The starting design is a 121-residue nanobody that sits against an acidic, partly helical stretch and a glycine-rich loop of its target, the bacterial nucleoid-associated protein CMO66_06940. Every structure and outcome here is computed, with nothing measured in a lab.

Target sequence: MASLNKLMKQAMRAQQQAEEVQAQLSERTVESTSGGGAVKVVAKCDGAIQSIKIDPEALNPDDAEMLEDMLLTAVNTAISQGQSIQREEMGKITSGLGLPGMGM

Starting design: EVQLVESGGGLVQPGGSLTLSCAASGFTVSGASMAWYRQAPGKKRELVAGIATGGTPYYMDSVKGRFTISRDNAKNSVYLQMNSLRAEDTAVYYCARRGRRDSDGRYRTHWGQGTLVTVSS

Predicted structure:
């Protein structure tokens, strides 16, 4: 009974810390560019795309597939960078729980 | 009818340079969206550099500052000057005309056969 209550308090504390980190990640952004700045993507570290900016000189229908390739690169890079930050910040919570190897 | 012929690939040491050439026939490069792509073993073909129909060059971040795309309208050719080559630049390089929708509504990219660039010590 006493050890179950301690585990429940630890679980509630970890849940609160995870919610706080997740809220912090939604406010943190990363930026990726492609095509020498023709495309700029800003992603939140929670996985959402915040903005996409395209240089007007890149807006030509005859260049559409090249623009699409630049966008794919910038979006995937921004998402990957945000995922790395998310993994790092969540790892701090598991390290605070004392779980072996999870917060390394 | 549309043909793209790449040349200039080869074996080069890290830090070295190569110039790739793409001779076009069946259309004029000055009015076309032209690009260089590369495909390393086990990877998808990826854009390296492009030159828009209006002449503006674009570079992927992995090659910006090291590679220069250009075109010579008199020779109807596109070039990729590659400097400061690294092992990760090893790939088959393809010249392409992109972005054109034909009369049946399909995007039709014309690809060359590719030229191999190997960067090895």

The binder's Ser33 in CDR1 and Thr53 in CDR2 hydrogen-bond to target Asp63. Also in CDR2, Tyr58 lies against target Gly35, Ala38, Ala58, Met66 and Met70, while the backbone of binder Tyr59 pairs with the glycine loop. In CDR3, Arg98, Gly99, Tyr107 and Thr109 gather around target Glu65. Target Asp69 forms a salt bridge with binder Arg98 and meets the framework's Tyr37 and Leu47. This design is the first running best, and all edits are to the binder.

Does S33D leave the binder's predicted affinity intact?

Prediction: No, affinity drops sharply. Binder Ser33 hydrogen-bonds to target Asp63, whereas the mutant cannot be placed reliably. An aspartate here would face another negative charge, so repulsion is a likely cause.

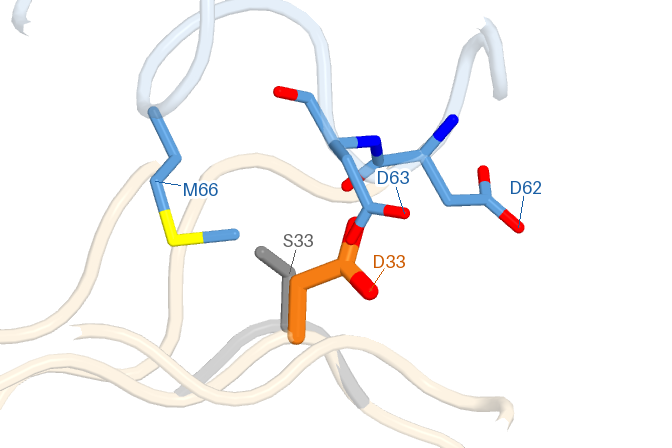
S33D laid onto the earlier design's pose, with the old side chain gray, the new one orange and target Asp62, Asp63 and Met66 blue. Dashes in these pictures mark polar contacts in a single prediction; a bond that most other predictions lack is treated as absent in the text.

Is the mutant with S33Y and G50L expected to bind more tightly or more loosely than the running best?

Prediction: More loosely. Binder Ser33 bonds to target Asp63, and binder Gly50 just grazes target Met66. Larger residues may crowd this area, but the mutant's position is uncertain and neither edit can be blamed alone.

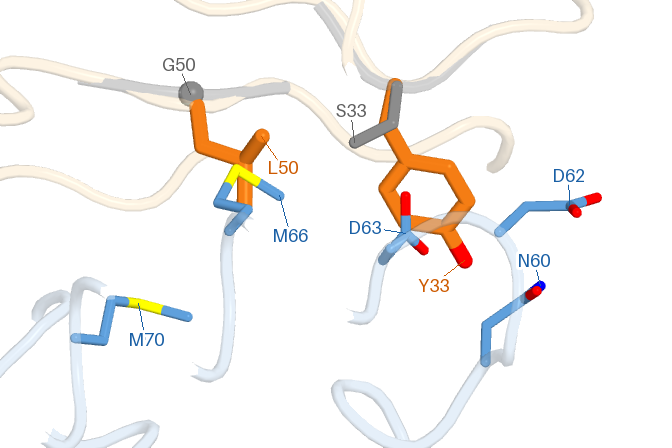
S33Y and G50L overlaid on the earlier pose, near target Asp63, Met66 and Met70.

Is modelled binding lost with Y59F and G99L?

Prediction: Yes, binding declines steeply. Both original residues work through their backbones, binder Tyr59 with target Gly35 and Gly36, and binder Gly99 with target Glu65. No dependable arrangement emerges for the mutant, so the fate of those bonds is unknown.

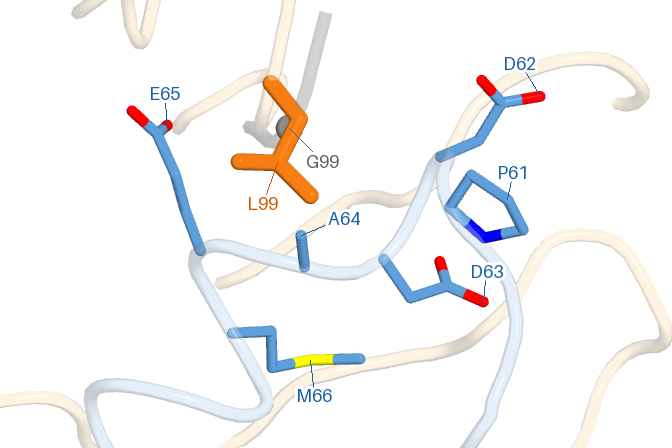
G99L overlaid on the earlier pose, beside target residues Pro61 to Met66.

Is A52N likely to harm computed binding?

Prediction: Yes, it is likely harmful. Binder Ala52 lightly brushes target Asp63 and Met66. Asparagine may bring a polar group that finds no good partner there, though the modelled complex is too uncertain to show this.

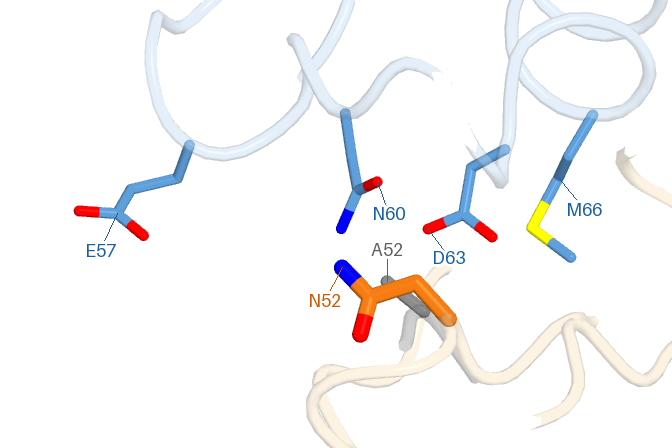
A52N with target Glu57, Asn60, Asp63 and Met66.

Does the G99F mutant lose or gain predicted affinity relative to the running best?

Prediction: It loses a great deal. The backbone of binder Gly99 hydrogen-bonds to target Glu65, and with phenylalanine the binder finds no convincing placement. Glycine's small size and flexibility may help this version of CDR3 approach the target.

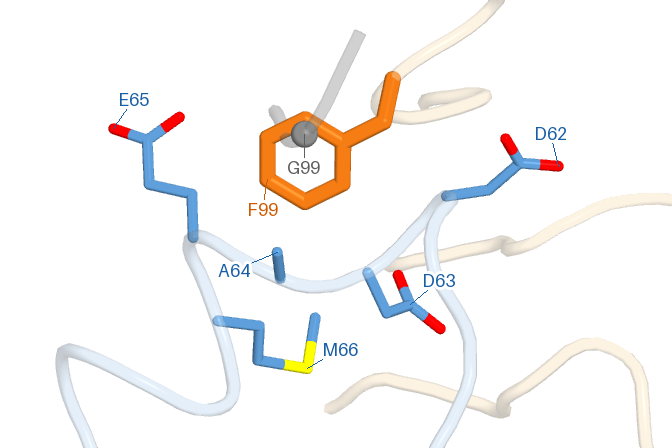
G99F beside target residues Asp62 to Met66.

Does R98N reduce the binder's expected affinity for the target?

Prediction: Yes, it reduces it greatly. Binder Arg98 lies along target Glu65 and pairs its charge with target Asp69. The mutant's contacts are unresolved, but short, polar asparagine probably replaces neither the packing nor the salt bridge. This mutant cannot tell us which matters more.

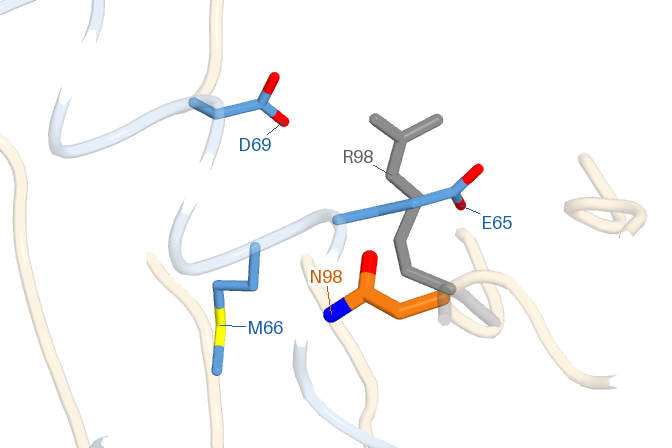
R98N overlaid on the earlier pose, with target Glu65, Met66 and Asp69.

Does G50V leave the computed affinity intact?

Prediction: No, affinity falls a long way. Binder Gly50 sits at the edge of contact with target Met66, and the valine mutant has no well-defined fit. There may be too little room for a branched side chain.

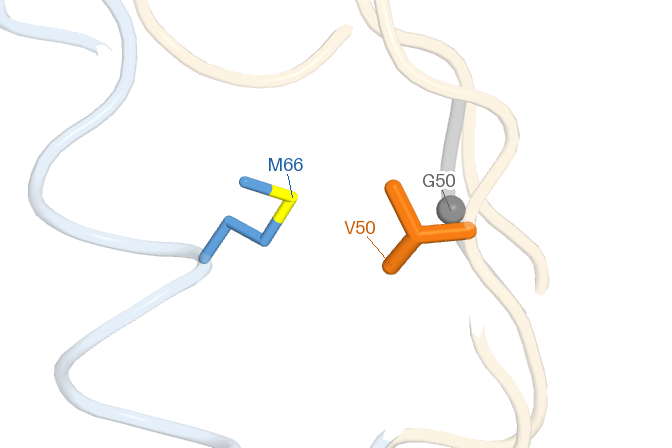
G50V next to target Met66.

Is the T56N mutant predicted to hold the target more tightly or more loosely than the running best does?

Prediction: More loosely. Binder Thr56 has no consistent partner on the target in this design, and the mutant's placement is unreliable, so the contacts do not explain the loss.

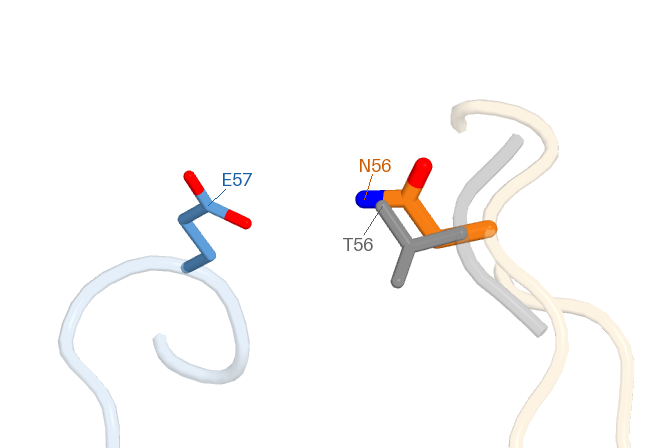
T56N next to target Glu57.

Is predicted binding lost with T53E and Y107K?

Prediction: Yes, it declines severely. Binder Thr53 hydrogen-bonds to target Asn60 and Asp63, while binder Tyr107 rests on target Glu65. Glutamate beside the target's Asp62 and Asp63 would plausibly be repelled, but the new contacts cannot be read and the lysine may contribute too.

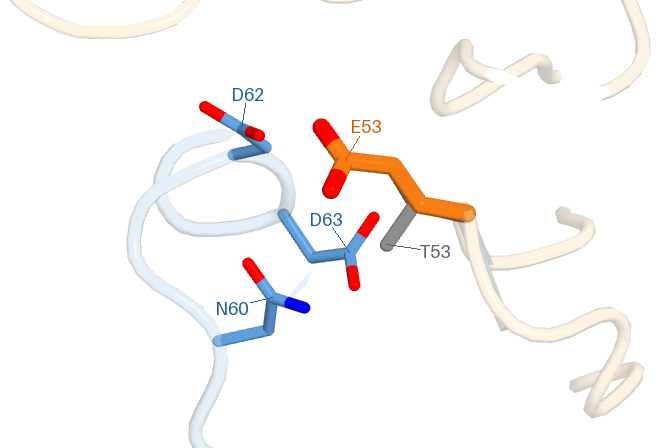
T53E overlaid on the earlier pose, with target Asn60, Asp62 and Asp63.

Are G50A, Y59R and R98A together likely to harm modelled binding?

Prediction: Yes, they are likely very harmful. Alanine cannot reproduce the reach of binder Arg98 to target Glu65 and Asp69. The other edits add a methyl group near target Met66 and a charge near the glycine loop. With no trustworthy structure, their shares of the loss remain unclear.

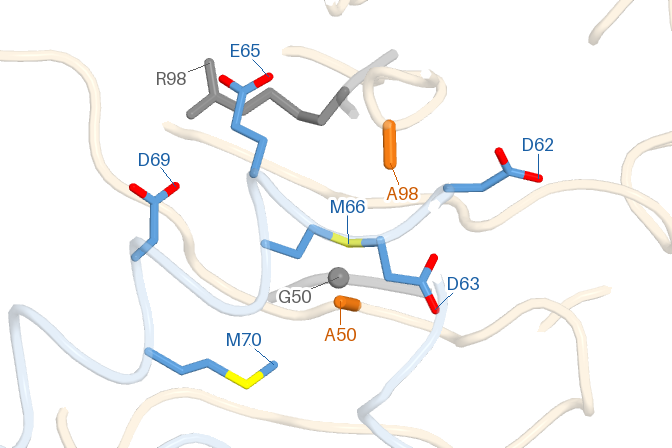
R98A and G50A with target Glu65, Met66, Asp69 and Met70.

Does the Y59P mutant lose or gain expected affinity relative to the running best?

Prediction: It gains affinity. Binder Pro59 keeps the backbone hydrogen bonding that tyrosine makes with target Gly35 and Gly36, and also presses against Gly36. Nearby, binder Asp61 comes to rest on target Thr33. Proline restricts the backbone and may hold it in a shape that suits this loop. Y59P is carried forward in the running best.

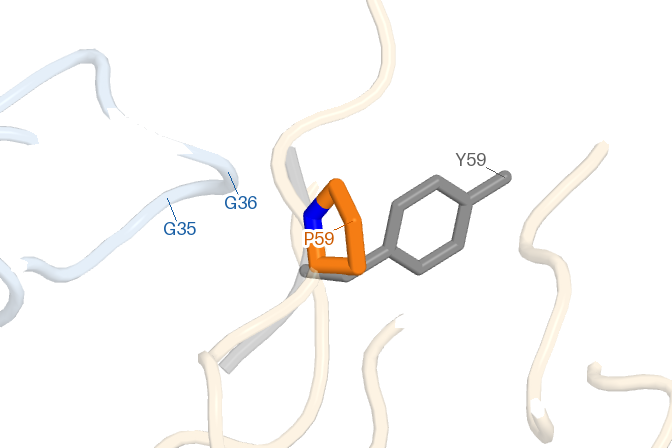
Y59P with target Gly35 and Gly36.

Do A52L and Y107R reduce the binder's predicted affinity?

Prediction: Yes, they reduce it. Binder Leu52 fits against target Ala58, Asp63 and Met66 more fully than alanine does, but binder Tyr58 loses its contact with that same Ala58 and Met66, bonding to target Asp55 instead. Binder Arg107 stays on target Glu65 yet lacks the packing and hydrogen bond that Tyr107 makes with target Glu68 in the running best. Either disturbance could outweigh the gains.

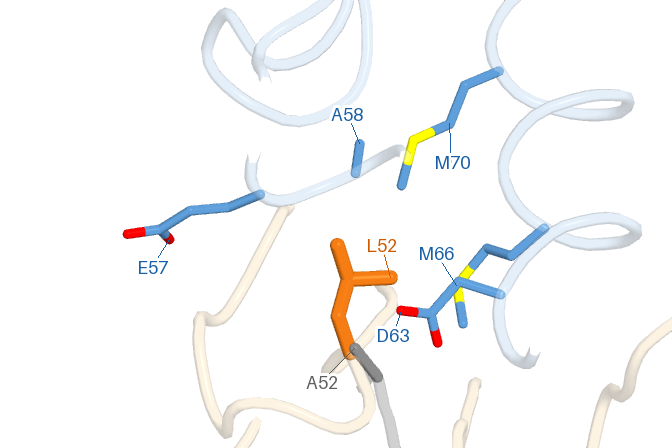
A52L with target Ala58, Asp63 and Met66.

Do S33A and P59Y leave the modelled affinity intact?

Prediction: No, affinity drops. Binder Ala33 has no hydroxyl to bond with target Asp63. Returning to tyrosine at binder position 59 keeps the backbone bond to target Gly36 but gives up the packing there and the bond to Gly35. The reversal undoes an earlier gain, so the cost of S33A itself is uncertain.

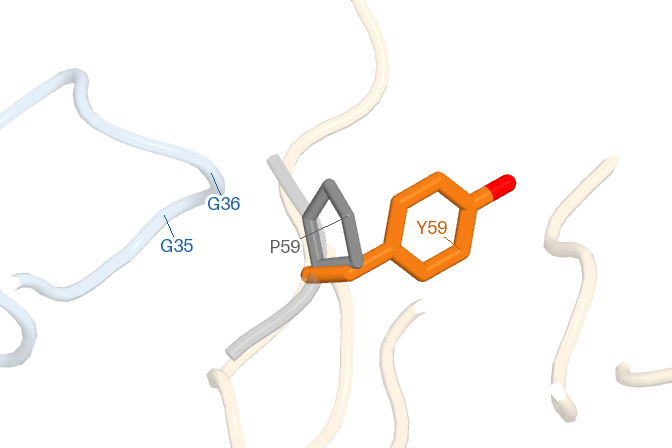
P59Y with target Gly35 and Gly36.

Is the G99H mutant expected to bind more tightly or more loosely than the running best?

Prediction: Much more loosely. Binder His99 retains glycine's backbone bond to target Glu65 and adds packing and a side-chain hydrogen bond there, while binder Pro59 loses its bond to target Gly35. These changes do not readily explain so large a fall, and they show that added contacts need not make a better design.

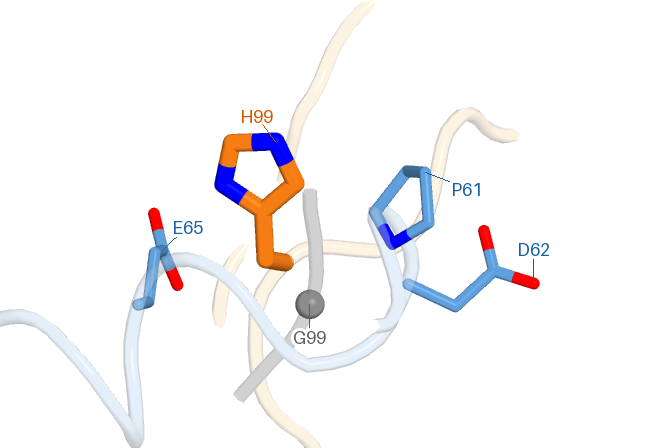
G99H with target Pro61, Asp62 and Glu65.

Is computed binding lost with S33W, G99T and R108G?

Prediction: Yes, binding declines heavily. Binder Ser33 and Gly99 bond to target Asp63 and Glu65 respectively, while binder Arg108 has no lasting target contact. The mutant settles into no clear position. Bulk at the two small residues is a plausible cause, although a glycine at 108 could also loosen CDR3.

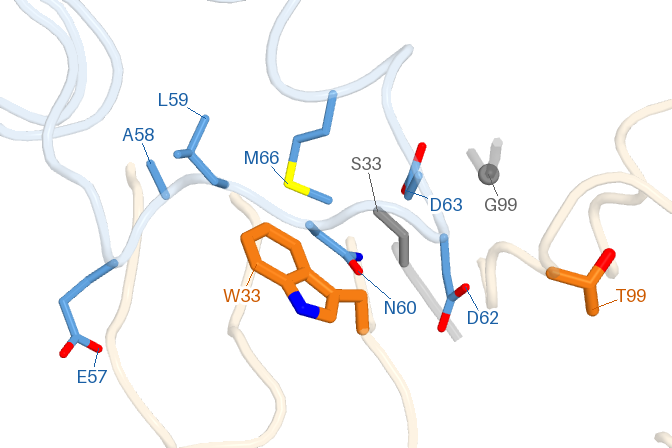
S33W and G99T with target Asn60, Asp62, Asp63 and Met66.

Are S33Y, Y58R and R100P likely to harm predicted binding?

Prediction: Yes, and the harm is likely large. Binder Tyr33 trades serine's bond with target Asp63 for one with target Asp69, also leaning on Glu65 and Met66. Binder Arg58 keeps most of tyrosine's neighbours but loses target Ala58, and binder position 100 only skims the target before and after. Although binder Arg101 gains a salt bridge to target Glu68, binder Arg98 loses its packing on target Glu65 and Gly99 its backbone bond there. Together the edits may push CDR3 out of place.

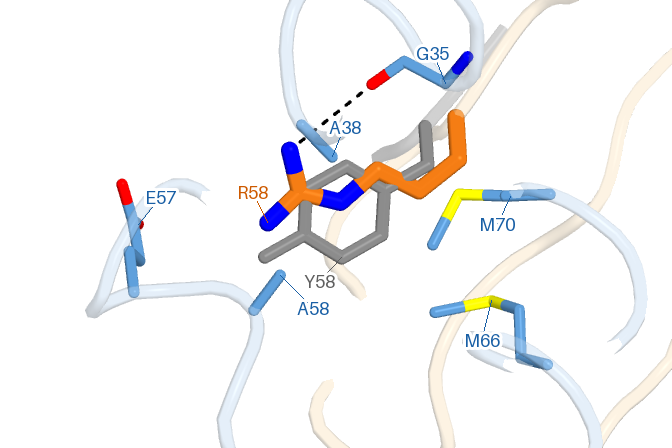
Y58R with target Gly35, Ala38, Ala58, Met66 and Met70.

Does the mutant with R98L and Y107A lose or gain modelled affinity relative to the running best?

Prediction: It gains affinity. In the running best, binder Arg98 forms salt bridges with target Glu65 and Asp69. Leucine gives these up and lies against target Glu65 and Met66. Binder Ala107 hardly reaches Glu65 and lets go of target Glu68, which pairs with binder Arg101 instead. Nonpolar contact with the methionine may more than repay the lost salt bridges, though neither edit is tested alone. Both are carried forward.

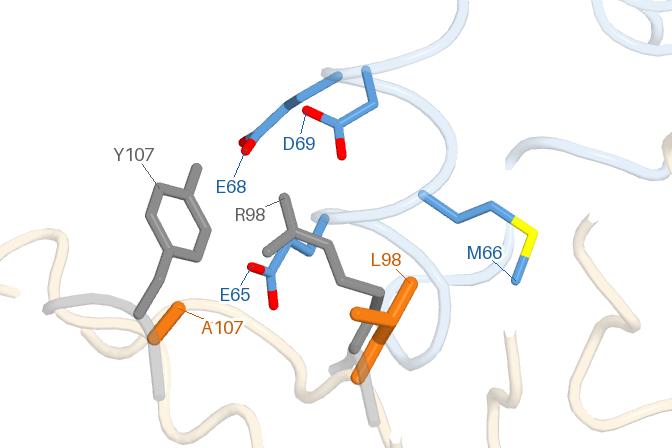
R98L and Y107A with target Glu65, Met66, Glu68 and Asp69.

Do A52K and G99L reduce the binder's computed affinity?

Prediction: No, they leave it about as it is. Reaching further than alanine, binder Lys52 forms a salt bridge with target Asp63 and bonds to the backbone of target Ala58, and binder Arg100 gains a backbone bond to target Asp62. However, binder Leu99 loses glycine's bond to target Glu65, and binder Thr53 loses part of its hold on target Asn60, Asp62 and Asp63. Gains and losses appear to cancel, and neither edit is kept.

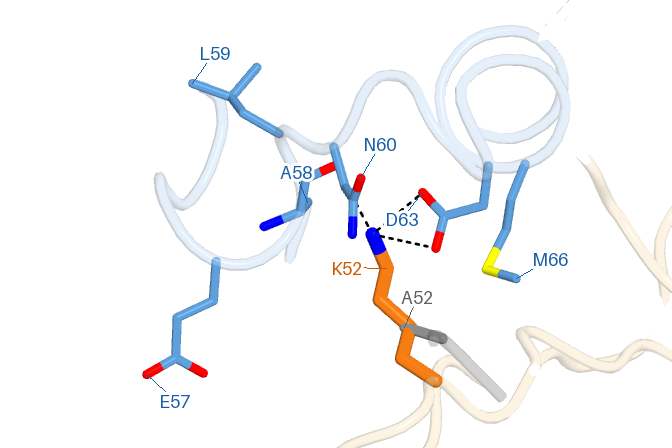
A52K with target Ala58, Asn60, Asp63 and Met66.

Do A32K, G54S and A107Y leave the predicted affinity unchanged?

Prediction: No, affinity actually increases. Where alanine scarcely meets the target, the restored binder Tyr107 lies against target Ala64, Glu65 and Glu68, hydrogen-bonding to Glu68 and the backbone of Glu65. Binder Gly99 and Thr109 also gain contact with Glu65. Binder positions 32 and 54 have no stable target contact before or after, so the visible changes centre on the tyrosine, but its effect is not isolated. All three edits are carried forward.

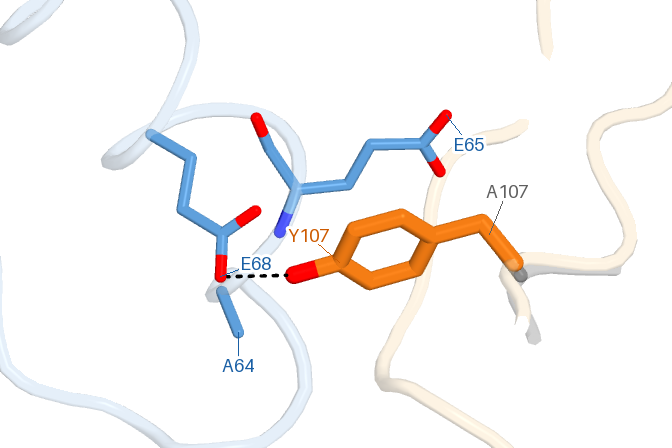
A107Y with target Ala64, Glu65 and Glu68.

This last mutant is the best design overall and is predicted to bind far better than the start, with a confidently modelled interface. It differs from the start by A32K, G54S, Y59P and R98L.

Final design: EVQLVESGGGLVQPGGSLTLSCAASGFTVSGKSMAWYRQAPGKKRELVAGIATSGTPYPMDSVKGRFTISRDNAKNSVYLQMNSLRAEDTAVYYCARLGRRDSDGRYRTHWGQGTLVTVSS

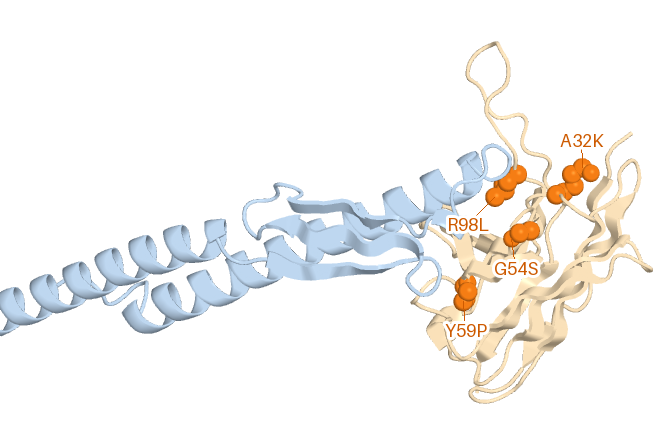
The whole final complex, with the target pale blue, the binder pale orange and the side chains that differ from the start as orange spheres.

Against this target, the predictions favor small hydroxyl side chains at binder positions 33 and 53, where they bond to target Asp63, and proline at 59 against the glycine loop. They favor a CDR3 that combines nonpolar Leu98 on target Met66, Gly99 with its backbone on target Glu65, and Tyr107 and Arg101 reaching target Glu68. The best design also keeps binder Tyr58 and Met60 on target Met70 and binder Tyr37 on target Asp69, though none of these is tested alone.

The predictions disfavor acidic residues facing target Asp63, and every mutant that enlarges binder Gly50 or replaces Ser33 fares worse. Short side chains at binder position 98 also fare poorly. Larger residues at 52 and 99 are risky, breaking even only when Lys52 and Leu99 come together in a design carrying Leu98 and Ala107. Although the site is acidic, positive charge is no general remedy: the predictions favor well-placed hydrogen bonds and close nonpolar packing alongside it.